A binder for this site has to cover greasy patches of methionine, valine and proline while also satisfying the charged side chains around them, on a surface built largely from loops. The target is an NAD(P)-binding protein from saccharomyceta, and the binder is a 67-residue minibinder with two helices. All structures and binding outcomes here are computed predictions, not measurements.

Target sequence: MSFADQPVIRRDFTEKTHFTSYPFISPLAQDFSGRHVLITGAAWEDGVGYATATAFARAGASAIAVLDLHGISDDLVTRLKAAAVEAGRPEPQVVSGRVDISRWESVAAFKETVSEAYGHRLDVLINNAAHQEPYSSILDADPDVYWKTWEVNVHGLFNMTRAFLPMLIDTRAKHDGLGIMINVASSGALSVRKGGASYRTSKLAVLRWTEALNLEHGDDGLLSFCVNPGAIKTHMTINEPAEVREMLPHKPEMAGDTIAWLAAERRVWMGGRYISCPWDMEELMDRKDEIVEGNKLRLSMNF

Starting binder sequence: GVNYAAMDESELMEAAMRLKWDFMWSRAELKKSSDGKKRAKLKRDMKSYLAQLKEVRALLDEIRANR

Predicted structure:
């Protein structure tokens, strides 16, 4: 099947889209005082995870836990705290860890650390950590290299959910917590390309996983949905040629600010849905009835 | 060829992402190929994709400068 024979996929739901952050989604207009948040995949200053942690700091979150396979440098922790102070917010209590989310024991150990430090309270979980295999024909793919993407993106998502969902639910029930889980997917979940099957299928699984969790635990207070962060030049793209990387126009701060804005309020109608961070959030909110009544922004097959 | 000048910003962004993926695919295939004909085609394709990306970027820069 040639790529040219694929149906046209709607790229953007909103008329206006954004490459950079904008006033409507500003963290400075949010109030996360008393809130505990956890962001995975936050080791790189140019990444979505770190930008998201920074947005929560600027929004005044009281506790910010961050993890990455590579750990989080002391410099990044210091800058995260500074971002809160520069925004006129109290300094957050930061917990950081070197965590391999594909390994249950690694995740379980970090869960104990977070539970001890934060009194078993968590309002928001942002699952951003991901892996993408090198571009390769499936005929030439090294099975271990290829499968690693699923171990991180799907098995790791399960491990994080299994470890932290109880804390989200308990916090929601006992402390009027937010109960929000935002899973970072990709627009790649919605299309196919040569050489990207492991990554793209893993991100499709994230969409369905998130919907299933929202159905199973919505009555327990969970609100879970997916975001596409945009086409962002990050450490994950470091091995791409400069000419290719420079075509990635979205800024990590746009994605981070959008994610924090989405987490600031329980919008139950978003449960199980896919939201693209480049979309205009004001227009998106104005079109709530269209989305709900038309059952839009959910994974489906057209007949 | 493709008339990028007739595209709006959203269409140009989609084109850029498709060209990026096609380039990265071709590069991966080139690293593994020892067939001279296949290698030559891959190199021509990669050069074409980069030229098209430069054109798309210039048009996007123009649209953004007039915004």
């Amino acid at each position: 099947m040639s790529f040219a024979d694929q149906p046209v996929i709607r790229r953007d739901f909103t008329e206006k889209t954004h490459f950079t952050s904008y006033p409507f989604i500003s963290p400075l207009a949010q109030d996360f005082s008393g809130r505990h948040v956890l962001i995975t995949g936050a080791a790189w200053e140019d990444g979505v995870g770190y930008a998201t942690a920074t947005a929560f700091a600027r929004a005044g979150a009281s506790a910010i836990a961050v993890l990455d396979l590579h750990g989080i440098s002391d410099d990044l922790v210091t800058r995260l705290k500074a971002a809160a102070v520069e925004a006129g917010r109290p300094e957050p209590q930061v917990v950081s860890g070197r965590v391999d989310i594909s390994r249950w024991e690694s995740v379980a150990a970090f869960k104990e650390t977070v539970s001890e430090a934060y009194g078993h309270r968590l309002d928001v979980l942002i699952n951003n950590a991901a892996h993408q295999e090198p571009y390769s024909s499936i005929l030439d793919a090294d099975p271990d290299v290829y499968w690693k993407t699923w171990e991180v993106n799907v098995h790791g998502l399960f491990n994080m959910t299994r470890a932290f969902l109880p804390m989200l639910i308990d916090t929601r029930a006992k402390h009027d917590g937010l109960g929000i889980m935002i899973n970072v997917a990709s627009s790649g979940a919605l299309s196919v390309r040569k050489g990207g099957a492991s990554y793209r299928t893993s991100k499709l699984a994230v969409l369905r996983w998130t919907e299933a969790l929202n159905l199973e635990h919505g009555d327990d207070g969970l609100l879970s949905f997916c975001v596409n962060p945009g086409a962002i030049k990050t450490h994950m793209t470091i091995n791409e040629p400069a000419e290719v990387r420079e075509m990635l126009p979205h800024k990590p701060e746009m994605a981070g600010d959008t994610i924090a804005w989405l987490a600031a309020e329980r919008r139950v109608w978003m449960g199980g849905r896919y939201i693209s961070c480049p979309w205009d959030m004001e227009e998106l909110m104005d079109r709530k009835d269209e989305i709900v009544e038309g059952n839009k922004l959910r994974l489906s097959m057209n007949f | 060829g493709v008339n990028y000048a007739a595209m709006d910003e959203s269409e140009l962004m989609e084109a850029a992402m498709r060209l990026k993926w096609d380039f990265m695919w071709s590069r991966a295939e080139l690293k593994k190929s020892s067939d001279g004909k296949k290698r030559a085609k891959l190199k021509r394709d990669m050069k074409s994709y980069l030229a098209q990306l430069k054109e798309v970027r210039a048009l996007l820069d123009e649209i953004r400068a007039n915004r």

## Mutant 1: positions 21 and 25

The binder's first helix takes methionine in place of Trp21 and asparagine in place of Trp25. The starting design cannot be placed reliably on the target, so neither tryptophan has assignable contacts. The mutant underperforms the start in silico, and both swaps are dropped. Its placement is also uncertain, leaving no contacts to explain the result.

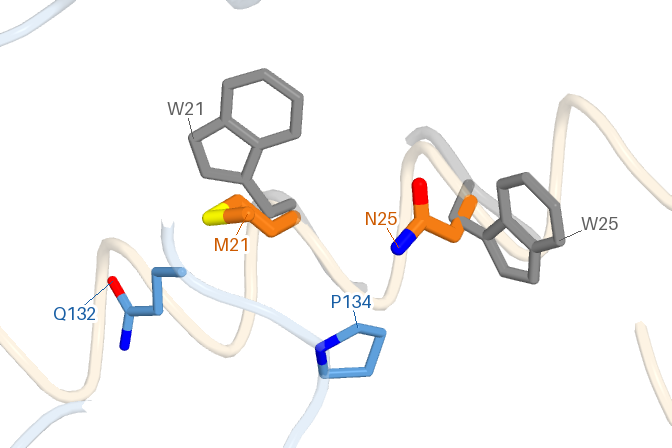
The swaps to Met21 and Asn25 near target Gln132 and Pro134, with the old binder overlaid on the new pose, old side chains gray, new ones orange and target residues blue. These views use one predicted model apiece and draw its polar contacts as dashes; the text goes by what most predictions agree on, which may be fewer bonds.

## Mutant 2: position 21

Aspartate goes in place of Trp21, again in the start, where the tryptophan has no defined partners. In silico this mutant outperforms the start by a wide margin and becomes the best design so far. Asp21 forms a salt bridge with target Arg200, hydrogen-bonds to target Tyr135 and rests against target Arg193. A small carboxylate probably suits this basic, polar spot far better than a bulky ring.

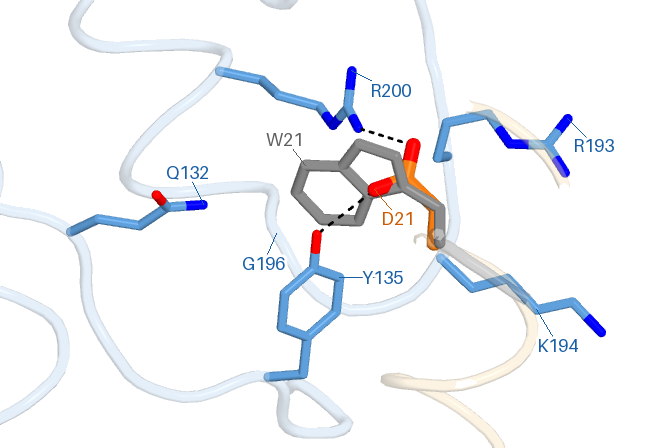
Aspartate in place of Trp21, among target Tyr135, Arg193 and Arg200.

## Mutant 3: position 10

Early in the first helix, asparagine stands in place of Ser10, which touches target Arg10 and Asp12 and hydrogen-bonds to the latter. The result underperforms the best design so far in silico, so serine stays. Asn10 retains only a contact with target Asp12, without the hydrogen bond. The longer amide may be unable to reproduce the hydroxyl's geometry.

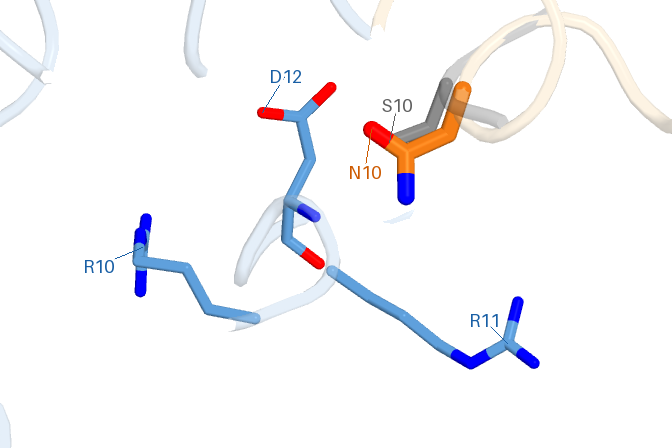
Asparagine in place of Ser10, beside target Arg10, Arg11 and Asp12.

## Mutant 4: position 14

This mutant has tyrosine in place of Glu14, a first-helix residue that lies against target Val8 and forms a salt bridge with target Arg11. It underperforms in silico and is set aside. Tyr14 touches both residues and adds a hydrogen bond to target Arg193, which apparently does not make up for losing a negative charge beside the arginines.

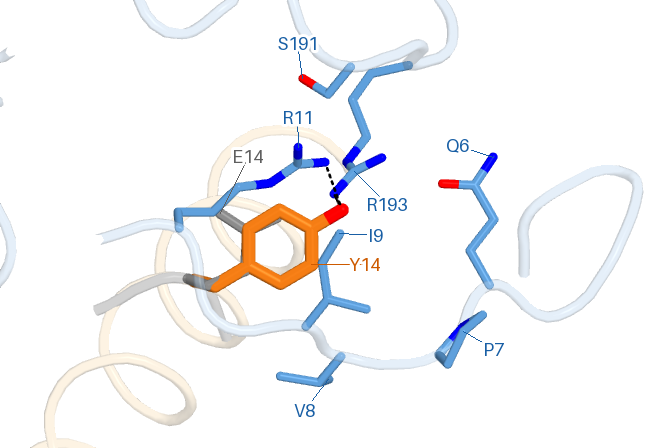
Tyrosine in place of Glu14, with target Val8, Arg11 and Arg193.

## Mutant 5: positions 25 and 64

Serine in place of Trp25 comes with methionine in place of Arg64. The tryptophan covers target Ser137, Lys194 and Gly195, while the arginine, on the second helix, meets target Phe19. The pair underperforms severely in silico and is discarded. The binder no longer has a dependable docked position. Losing the broad indole surface is a plausible cause, though neither swap is tested alone.

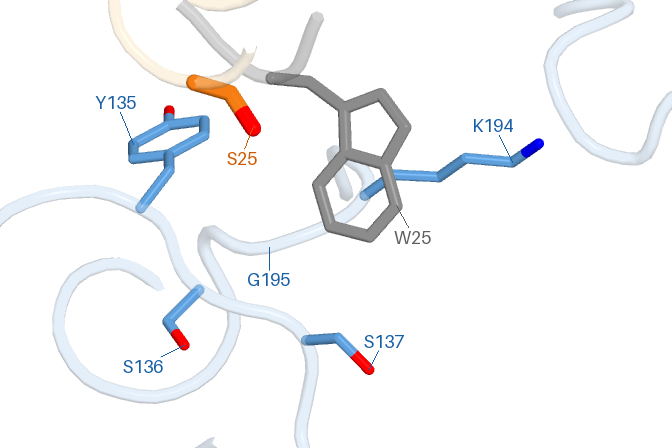
Serine in place of Trp25, near target Ser137, Lys194 and Gly195.

## Mutant 6: position 16

Leucine is put in place of Ala16, which contacts target Met247 from the first helix. The mutant outperforms the best design so far in silico and takes over that role. Leu16 meets the same methionine, probably filling the nonpolar space more fully. Other contacts shift: binder Lys20 replaces binder Arg27 as the salt-bridge partner of target Glu240, and binder Met13 and Met24 reach target His250 and Pro241, respectively.

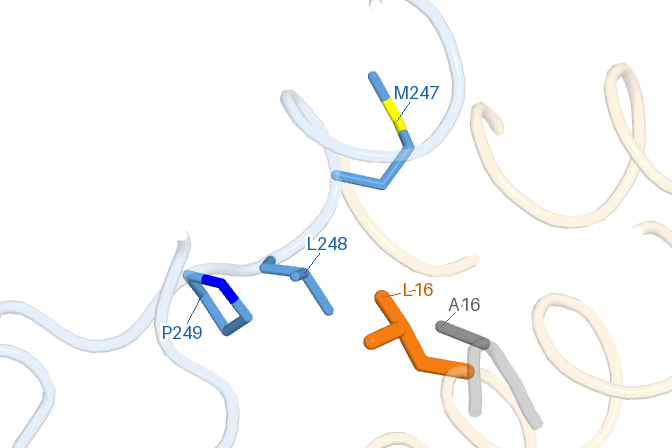
Leucine in place of Ala16, beside target Met247, Leu248 and Pro249.

## Mutant 7: positions 53 and 64

The second helix receives methionine in place of Leu53, which touches target Met247, and asparagine in place of Arg64, which touches target Phe19. Together they outperform the best design so far in silico, and both are carried forward. Each new residue keeps its predecessor's partner. On the first helix, Arg18 gains a backbone hydrogen bond and Asp22 a salt bridge to target Arg193, while Glu14 loses its bridge to that arginine. The benefit may come from this reseating, and cannot be assigned to either swap.

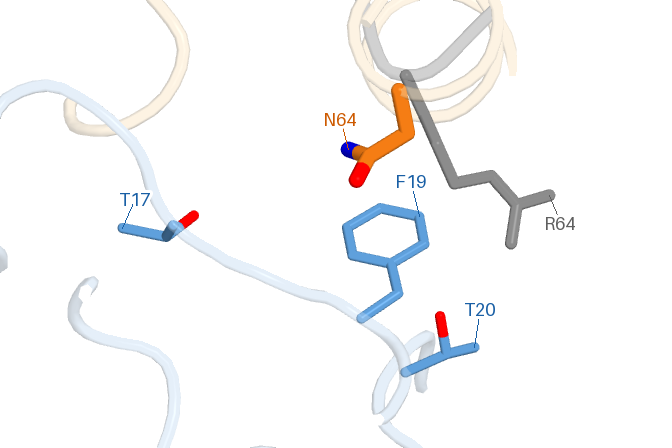
Asparagine in place of Arg64, near target Thr17, Phe19 and Thr20.

## Mutant 8: positions 18 and 64

Here leucine is in place of Arg18 and tryptophan in place of Asn64. Arg18 makes a backbone hydrogen bond to target Arg193 but brings two positive charges close; Asn64 touches target Phe19. In silico the mutant performs on a par with the best design so far, which is retained. Leu18 touches target Arg193 without the hydrogen bond, and Trp64 spans target Phe19 and Pro249. Reduced repulsion and added packing may just offset the lost bond.

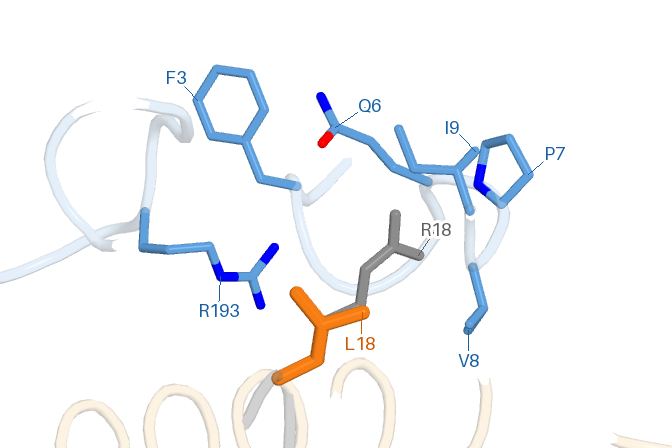
Leucine in place of Arg18, with target Phe3, Gln6 and Arg193.

## Mutant 9: positions 18 and 57

Tryptophan in place of Arg18, the neighbor of target Arg193, is paired with valine in place of Arg57. From the second helix, Arg57 hydrogen-bonds to the backbone of target Glu246 and Met247 and lies along target Met247 and Pro249. This combination underperforms in silico and is not kept. Trp18 preserves the backbone bond and adds contacts with target Phe3 and Gln6, but Val57 reaches only target Met247. The lost Arg57 hydrogen bonds are the likelier cost.

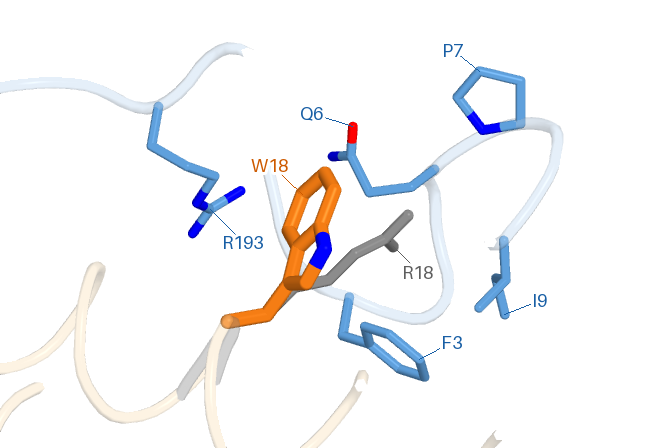
Tryptophan in place of Arg18, with target Phe3, Gln6 and Arg193.

## Mutant 10: position 20

Serine goes in place of Lys20, a first-helix residue that pairs with target Glu240 and leans on target Val244 and Leu248. The swap underperforms in silico, and lysine remains. Ser20 merely grazes target Val244. The position seems to need both the positive tip and the long hydrocarbon stem that serine lacks.

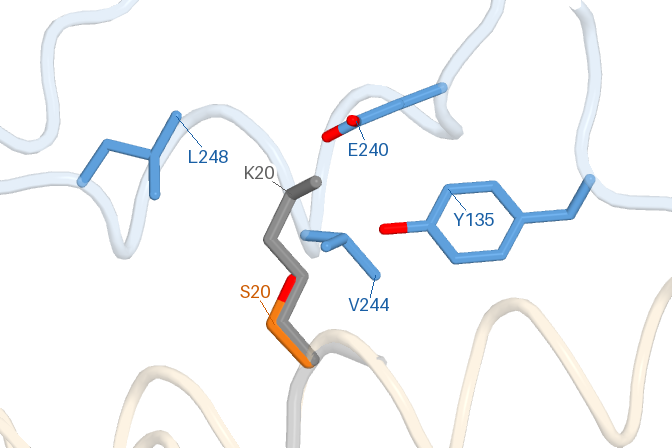
Serine in place of Lys20, near target Glu240, Val244 and Leu248.

## Mutant 11: positions 13 and 50

The swaps are valine in place of Met13, which rests on target Pro249 and His250, and lysine in place of Leu50, which meets target Glu243 from the second helix. The mutant underperforms in silico, so neither is adopted. Lys50 gains a salt bridge with target Glu243, but Val13 keeps only target His250, and binder Ser10 loses its hydrogen bond to the backbone of target Asp12. Short, branched valine may lack the reach needed here.

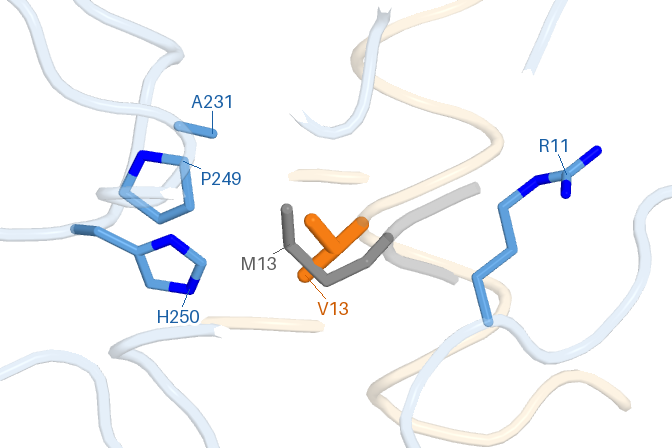
Valine in place of Met13, near target Pro249 and His250.

## Mutant 12: positions 14 and 29

Two first-helix acids are shortened, with aspartate in place of both Glu14 and Glu29. Glu14 now touches target Ile9 and Arg11, while Glu29 sits near the like charge of target Asp140. Performance in silico is essentially unchanged, and the glutamates stay. Asp14 forms a salt bridge with target Arg11 and touches target Val8 and Ile9; Asp29 has no consistent partner. Either acid appears acceptable at position 14.

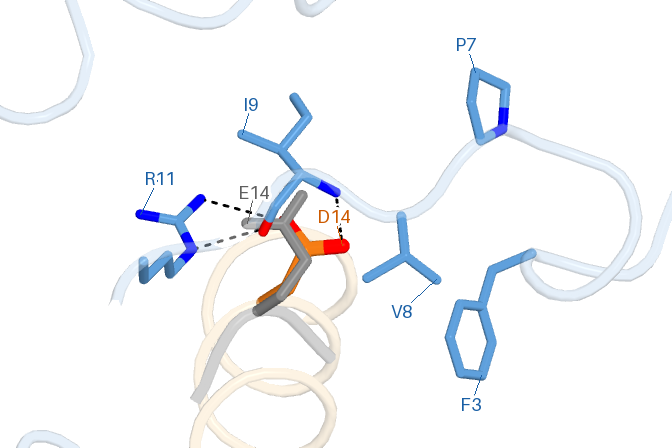
Aspartate in place of Glu14, beside target Val8, Ile9 and Arg11.

## Mutant 13: positions 14 and 57

Leucine appears in place of both Glu14, which contacts target Ile9 and Arg11, and Arg57, which bonds to the backbone of target Glu246 and Met247. In silico the double swap underperforms and is dropped. Leu14 touches only target Val8, and Leu57 only target Met247. Leucine offers neither charge nor side-chain hydrogen bonds, so either position could account for the decline.

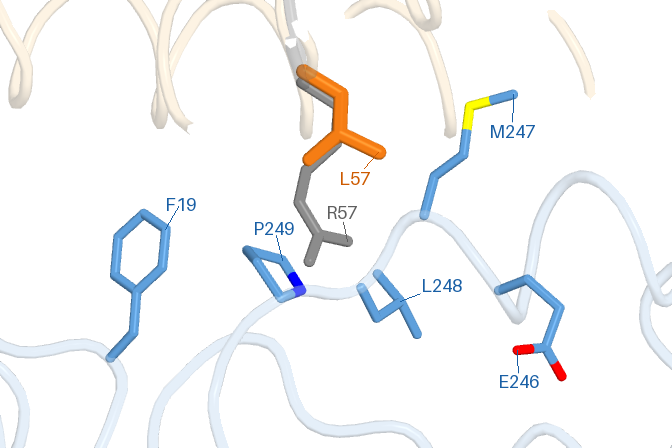
Leucine in place of Arg57, near target Glu246, Met247 and Pro249.

## Mutant 14: positions 57 and 60

On the second helix, methionine in place of Arg57 accompanies valine in place of Leu60. The arginine holds the backbone of target Glu246 and Met247, whereas the leucine only brushes target Phe19. This mutant underperforms in silico, leaving the best design so far unchanged. Val60 meets target Phe19, and Met57 covers target Met247 and Pro249 without hydrogen bonds, while binder Leu16 loses both of those residues. Packing alone seems a poor substitute for the arginine's bonds.

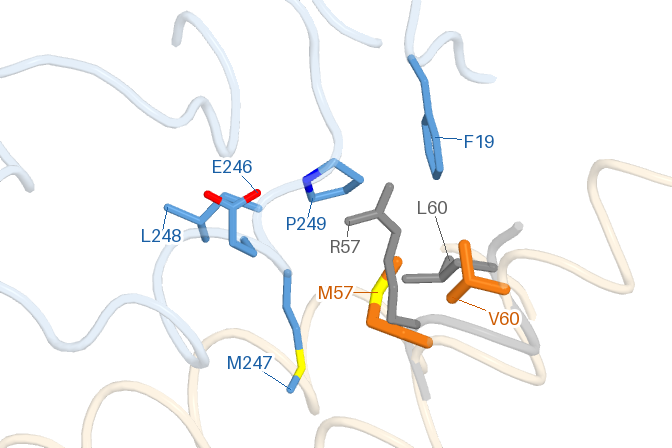
Methionine in place of Arg57 and valine in place of Leu60, with target Phe19, Glu246, Met247 and Pro249.

## Mutant 15: position 20

Arginine is tried in place of Lys20, the partner of target Glu240, Val244 and Leu248. The two versions run about level in silico, and lysine is kept. Arg20 preserves the salt bridge and the valine contact, gives up target Leu248 and hydrogen-bonds to target Tyr135. Set beside the serine result, this suggests that either long, basic side chain will serve.

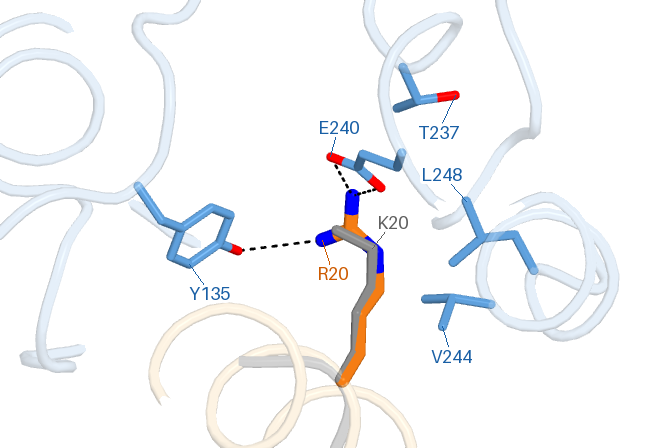
Arginine in place of Lys20, among target Tyr135, Glu240 and Val244.

## Mutant 16: positions 16 and 60

Phenylalanine in place of Leu16 is combined with lysine in place of Leu60. Leu16 sits against target Met247 and Pro249, and Leu60 skims target Phe19. The pair underperforms in silico and is not taken up. Lys60 contacts target Phe19 and Phe16 keeps only target Met247, while binder Arg57 loses its bond to target Glu246 and its packing against target Met247. The ring may crowd this patch, although the lysine could also contribute.

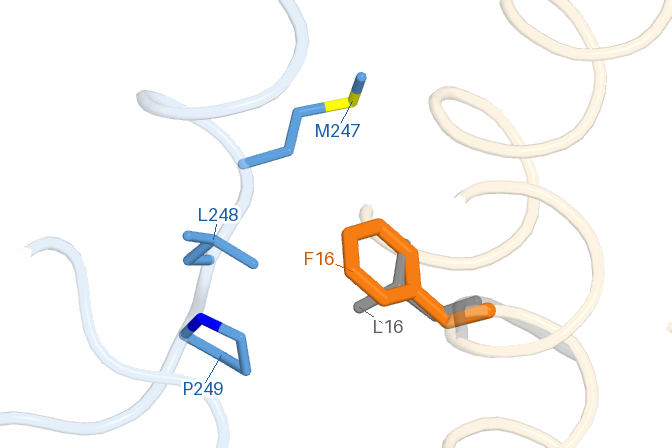
Phenylalanine in place of Leu16, beside target Met247, Leu248 and Pro249.

## What the predictions favor

The best design overall is mutant 7, which far outperforms the start in silico and has a confidently predicted interface. It differs from the start by Leu16, Asp21, Met53 and Asn64.

Its sequence: GVNYAAMDESELMEALMRLKDDFMWSRAELKKSSDGKKRAKLKRDMKSYLAQMKEVRALLDEINANR

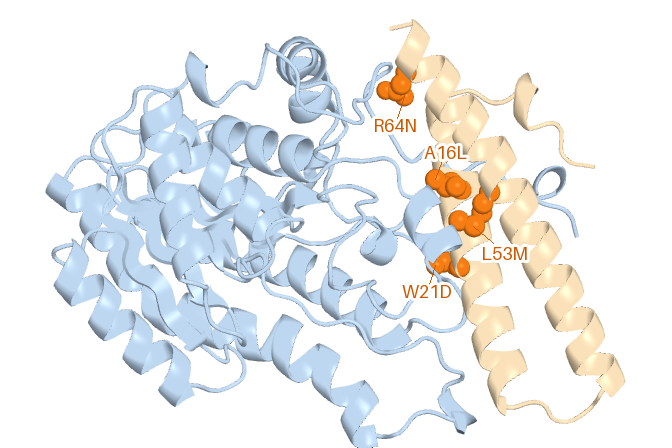
The whole complex, with the target pale blue, the binder pale orange and the side chains that differ from the start as orange spheres.

The binder's first helix carries most of the modelled interface. The predictions most clearly favor aspartate at position 21, facing target Tyr135, Arg193 and Arg200. They also favor a small hydrogen-bonding serine at 10, an acid at 14 near target Arg11, leucine at 16 against target Met247, and a long basic residue at 20 for target Glu240.

Paired swaps give less certain support for methionine at binder position 13, tryptophan at 25, and arginine at 57 to bond with the target's backbone. Met53 and Asn64 are favored as a pair, though positions 18, 29 and 64 appear to tolerate some change.

For predicted binding, it seems best to avoid a bulky ring at 21, and perhaps at 14 or 16, short side chains at 13, 20 or 25, and nonpolar replacements at 57. Extra contacts do not reliably help when they cost an existing salt bridge or hydrogen bond.